The target is a MobA-like NTP transferase domain-containing protein from Nitrososphaerota.

Target sequence: MQTYSGIILAAGESRRIPTCKQLLKIHGKAMIEIVVEKAIKSRLDEVIVVLGHEFKTIQGYVKKYVGLAKPLKIVYNPDFKNGLSTSLKAGLKAVSSESGAVIFILADQPLIQVKTINQLMEVHSSMDCLIVVPTYRGRRGNPVLVDRKLFGEIFKLKGDIGARPLIKRYVDRVVYVATDDLGVIADIDTIEDYSALVAGKFGRR

Starting minibinder sequence: MSERAKRIFRARFELYREIARRIRDEEDLARLYVKVSNFLFFLNQHPPDDPEIEELRREIRELLEELDRRLEQ

All structures and effects on binding described here are computed rather than measured.

## Variant 1: positions 40 and 45

Changing L to V at position 40 and Q to K at position 45, both in the binder's second helix, is expected to reduce affinity sharply. In the starting design, which remains the reference, binder L40 rests against target D172, while Q45 only grazes target D128. The variant cannot be placed confidently on the target, so lost reach from the shorter valine is only a possible cause.

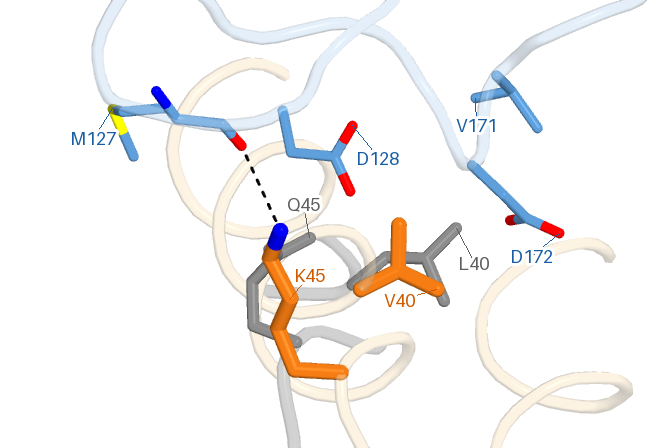
L to V at position 40 and Q to K at position 45, with old side chains in gray, new ones in orange, and target M127, D128, V171 and D172 in blue. Dashes in these pictures mark polar contacts in a single prediction; the text goes by what most predictions agree on, which may be fewer bonds.

## Variant 2: positions 45 and 68

With Q to N at position 45 and D to S at position 68, predicted affinity falls steeply. D68, in the binder's third helix, forms salt bridges with target R140 and K168. The variant has no reliable pose, but a small, neutral serine cannot supply that charge pairing, which plausibly contributes.

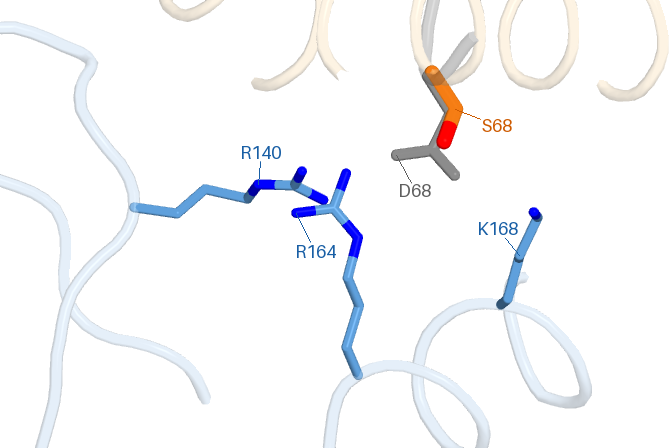
D to S at position 68, with the variant laid onto the reference pose beside target R140, R164 and K168.

## Variant 3: positions 41 and 71

The variant with F to Y at position 41 and L to R at position 71 scores below the reference. F41, in the binder's second helix, nestles among target M127, D128, C129, R173 and V175, whereas L71 in the third helix just brushes target R140. The new contacts are uncertain. Tyrosine's hydroxyl may be costly to bury, or the added arginine may repel R140.

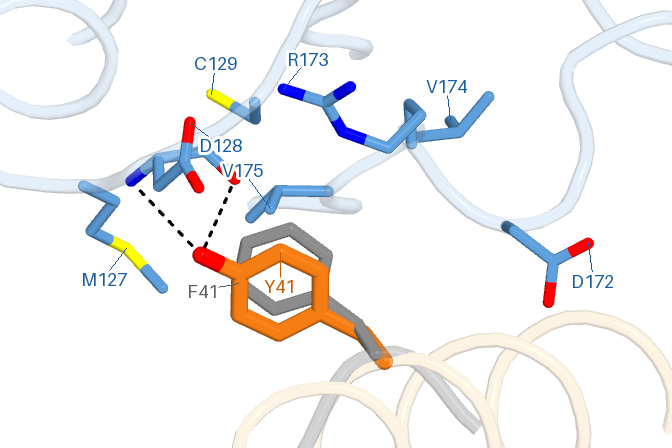
F to Y at position 41, among target M127, D128, C129, R173 and V175.

## Variant 4: positions 68 and 71

Predicted affinity falls when D to S at position 68 is paired with L to M at position 71. Methionine keeps a marginal contact position hydrophobic, but serine again removes the charge facing target R140 and K168. No dependable pose emerges. Both variants with S68 lose ground, which suggests that the aspartate matters, although neither tests it alone.

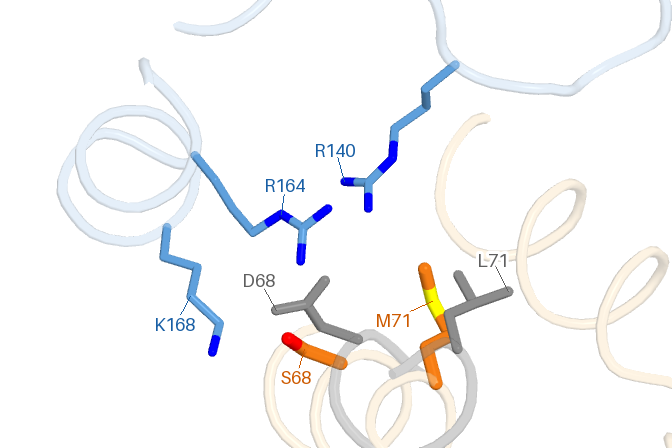
D to S at position 68 and L to M at position 71, near target R140, R164 and K168.

## Variant 5: positions 31 and 41

A binder with R to K at position 31 and F to I at position 41 is predicted to bind more weakly. In the reference, R31 on the second helix hydrogen bonds to the backbone of target R137 and touches G138. Lysine may not reproduce that bond, and branched isoleucine may fit poorly where a flat ring sat, but the variant's placement is too uncertain to tell.

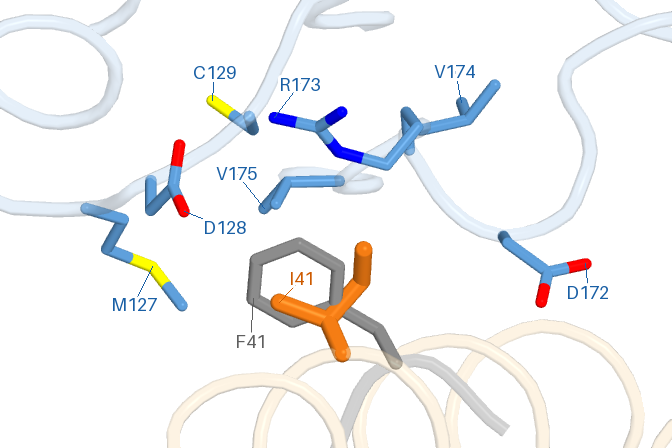
F to I at position 41, with target M127, C129, R173 and V175.

## Variant 6: positions 41 and 45

Together, F to A at position 41 and Q to N at position 45 are expected to reduce affinity greatly. Alanine removes the ring that spans target M127, C129, V175 and their neighbors, while asparagine shortens a side chain that hardly reaches target D128. The missing ring seems the likelier cause, though there is no trustworthy pose to support this.

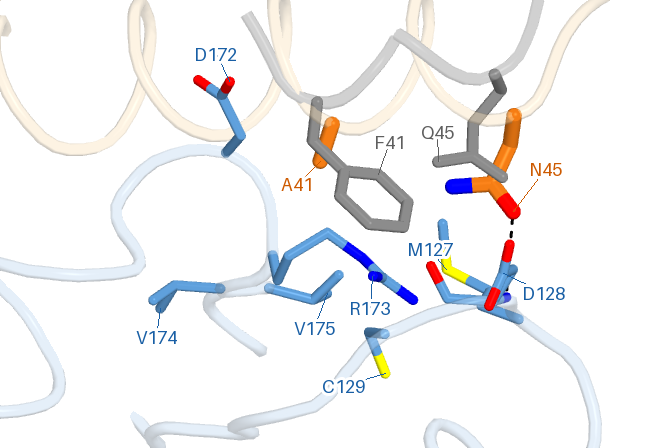
F to A at position 41 and Q to N at position 45, facing target M127, D128, C129 and V175.

## Variant 7: positions 33 and 44

With Y to F at position 33 and N to H at position 44, both in the second helix, predicted affinity rises sharply. Binder F33 lies against target R140 and Y176 just as tyrosine did, so the hydroxyl appears dispensable. Binder N44 hydrogen bonds to the side chain and backbone of target D172, whereas H44 touches and hydrogen bonds to both D172 and R173. Its ring may cover this loop better than the smaller amide.

Elsewhere, binder E27 gains a salt bridge with target R137 and A30 meets target G138, while binder R61 loses its packing against D172. Neither edit can take sole credit. Both are carried forward in the new reference.

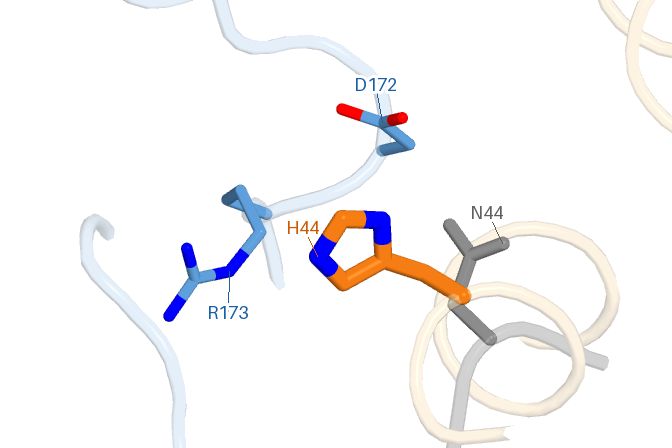
N to H at position 44, beside target D172 and R173.

## Variant 8: positions 40 and 41

Combining L to A at position 40 with F to Y at position 41 gives a variant that scores far below the new reference. Binder L40 reaches target V171 and D172, but alanine reaches only D172. Y41 keeps the ring's contacts and adds a hydrogen bond to the backbone of target D128, while binder E27 loses its salt bridge with target R137. The added bond apparently cannot offset the losses.

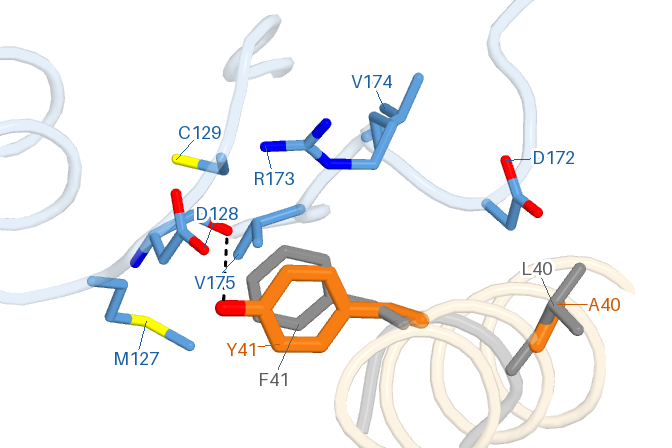
L to A at position 40 and F to Y at position 41, with target D128, D172, R173 and V175.

## Variant 9: positions 40 and 41

The edits L to I at position 40 and F to R at position 41 make predicted affinity fall steeply. Isoleucine also loses target V171, suggesting that leucine's shape matters as well as its size. R41 leaves target M127, D128, C129 and R173, lying against D172 and V175 and hydrogen bonding to the V174 backbone. Binder Q45 gains a hydrogen bond to the target backbone at D128, but binder N38 loses one at Y176. A flexible, charged chain seems a poor substitute for the ring.

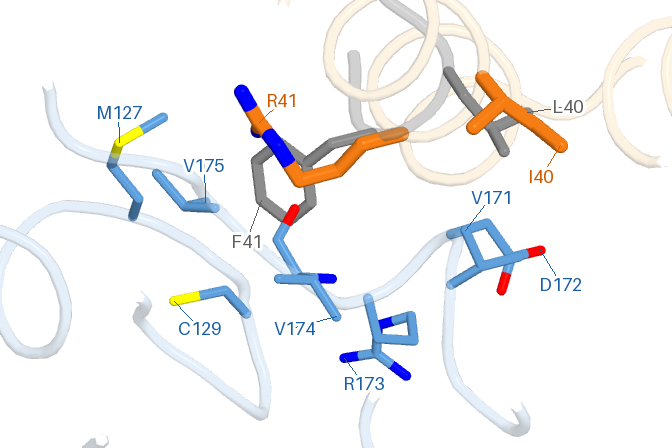
L to I at position 40 and F to R at position 41, near target V171, D172, V174 and V175.

## Variant 10: positions 31 and 40

With R to L at position 31 and L to T at position 40, the binder is predicted to bind much more weakly. L31 touches target R137 and G138 and removes a positive charge that sits close to R137 in the reference, which looks harmless. However, T40 loses target V171, and binder H44 loses its hydrogen bond to target R173. The recurring loss of V171 hints that position 40 needs leucine's reach.

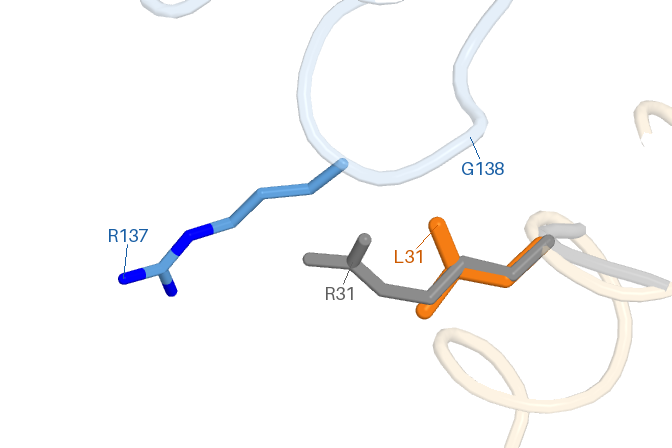
R to L at position 31, beside target R137 and G138.

## Variant 11: positions 33 and 41

Changing F to N at position 33 and F to R at position 41 is expected to reduce affinity severely. Polar side chains replace both the ring against target R140 and Y176 and the ring beside target M127, C129 and V175. No convincing pose is found, consistent with the loss of so much nonpolar surface.

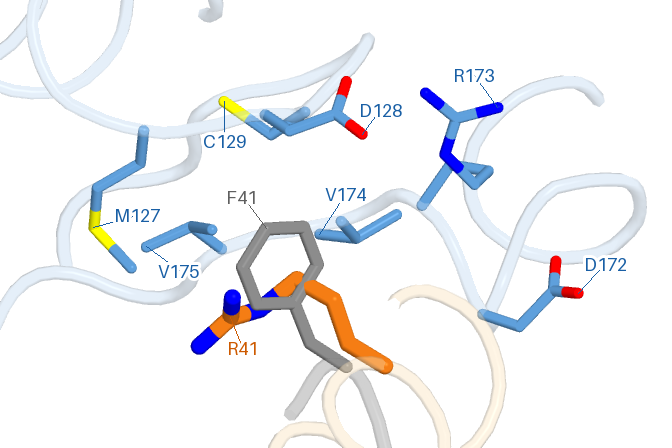
F to R at position 41, with target M127, C129, R173 and V175.

## Variant 12: positions 30 and 34

The variant carrying A to V at position 30 and V to A at position 34 scores far below the reference. On the binder's second helix, A30 sits against target G138, and V34 against target T135 and Y176. Exchanging their sizes could crowd the glycine loop and leave a gap over the strands, although the variant's pose is unresolved.

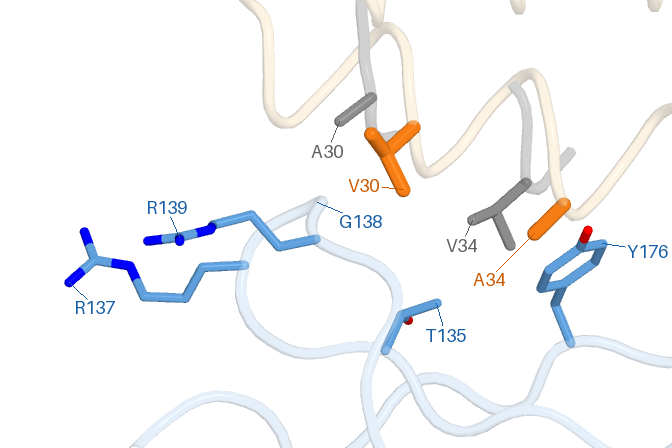
A to V at position 30 and V to A at position 34, facing target T135, G138 and Y176.

## Variant 13: positions 27 and 45

Predicted affinity falls sharply with E to W at position 27 and Q to H at position 45. W27, on the second helix, lies against target R137 and R139 but cannot keep glutamate's salt bridge to R137. H45, like glutamine, only skims target D128. Binder H44 also loses contact with target D172, while binder E72 gains a salt bridge with target K168. Opposite charge may suit the loop around R137 better than aromatic bulk.

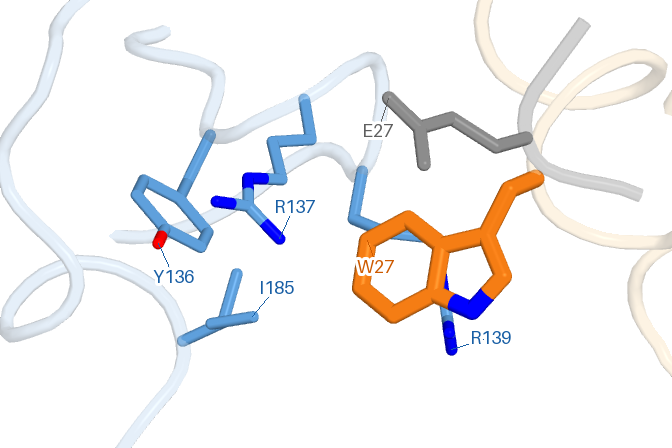
E to W at position 27, near target Y136, R137, R139 and I185.

## Variant 14: positions 45 and 64

A binder with Q to S at position 45 and L to V at position 64 is predicted to bind more tightly. Serine gives up the faint contact with target D128, and V64 in the third helix grazes target V171 as leucine did. Binder E72 gains the salt bridge with target K168 and H44 lets go of target D172, but both shifts also occur in variant 13, so the contacts do not explain the gain. Both edits are kept, and this variant becomes the reference.

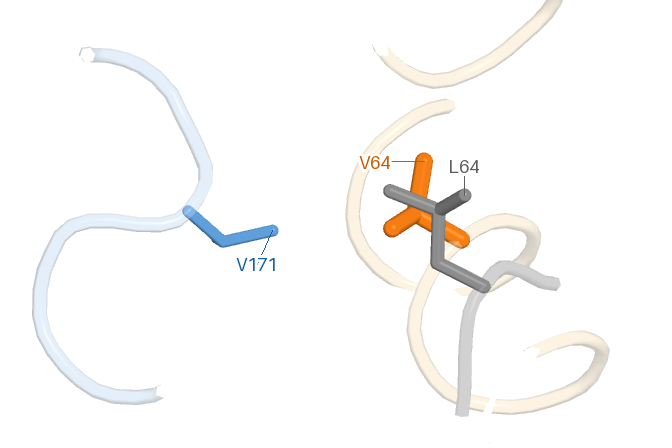
L to V at position 64, beside target V171.

## Variant 15: positions 34 and 41

With V to I at position 34 and F to H at position 41, the variant scores below the reference. I34 keeps target T135 and Y176 but loses the contact that V34 now makes with G138. H41 retains most of phenylalanine's neighbors and hydrogen bonds to the backbone of target D128, while binder E27 loses its packing against target R137. As with tyrosine, a new hydrogen bond at position 41 comes without a net benefit, perhaps because the site prefers a nonpolar ring.

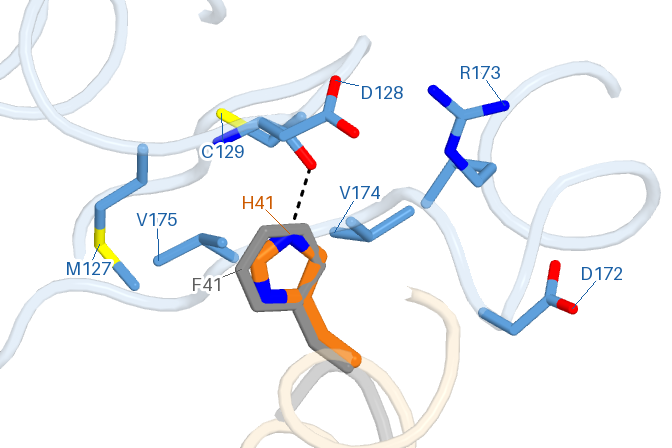
F to H at position 41, among target M127, D128, C129, R173 and V175.

## The resulting design

The best design is variant 14, which is predicted to bind far more tightly than the start. It carries Y to F at position 33, N to H at position 44, Q to S at position 45 and L to V at position 64.

Final sequence: MSERAKRIFRARFELYREIARRIRDEEDLARLFVKVSNFLFFLHSHPPDDPEIEELRREIRELVEELDRRLEQ

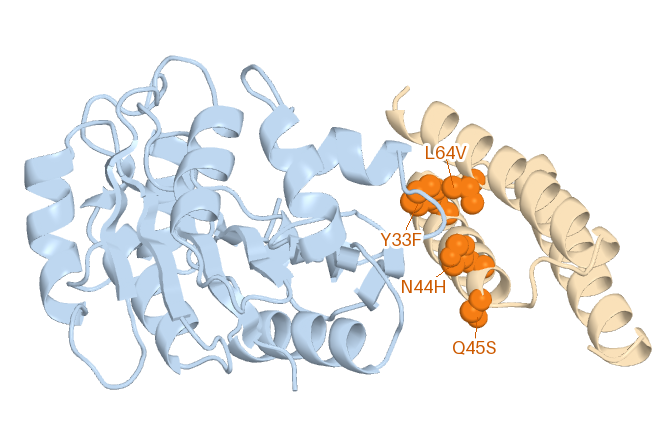
The final complex, with the target in pale blue, the binder in pale orange, and side chains that differ from the start as orange spheres.

## What this target wants

Every variant carries paired edits, so preferences at single positions are inferred. The predictions favor a largely nonpolar face on the binder's second helix: F41 against target M127, C129 and V175, F33 against target R140 and Y176, and L40 reaching target V171. They also favor a small A30 at target G138, a medium-sized V34 over target T135 and Y176, and H44 hydrogen bonding to target R173.

Around this face, the favored design pairs opposite charges: binder E27, D68 and E72 with target R137, R140 and K168 respectively, and binder R61 with target D172. The smaller S45 and V64 are favored together at the margins.

The predictions argue against replacing F41, even with a ring that adds a hydrogen bond, and against shortening the reach of L40, swapping the sizes at positions 30 and 34, or removing the acids at positions 27 and 68.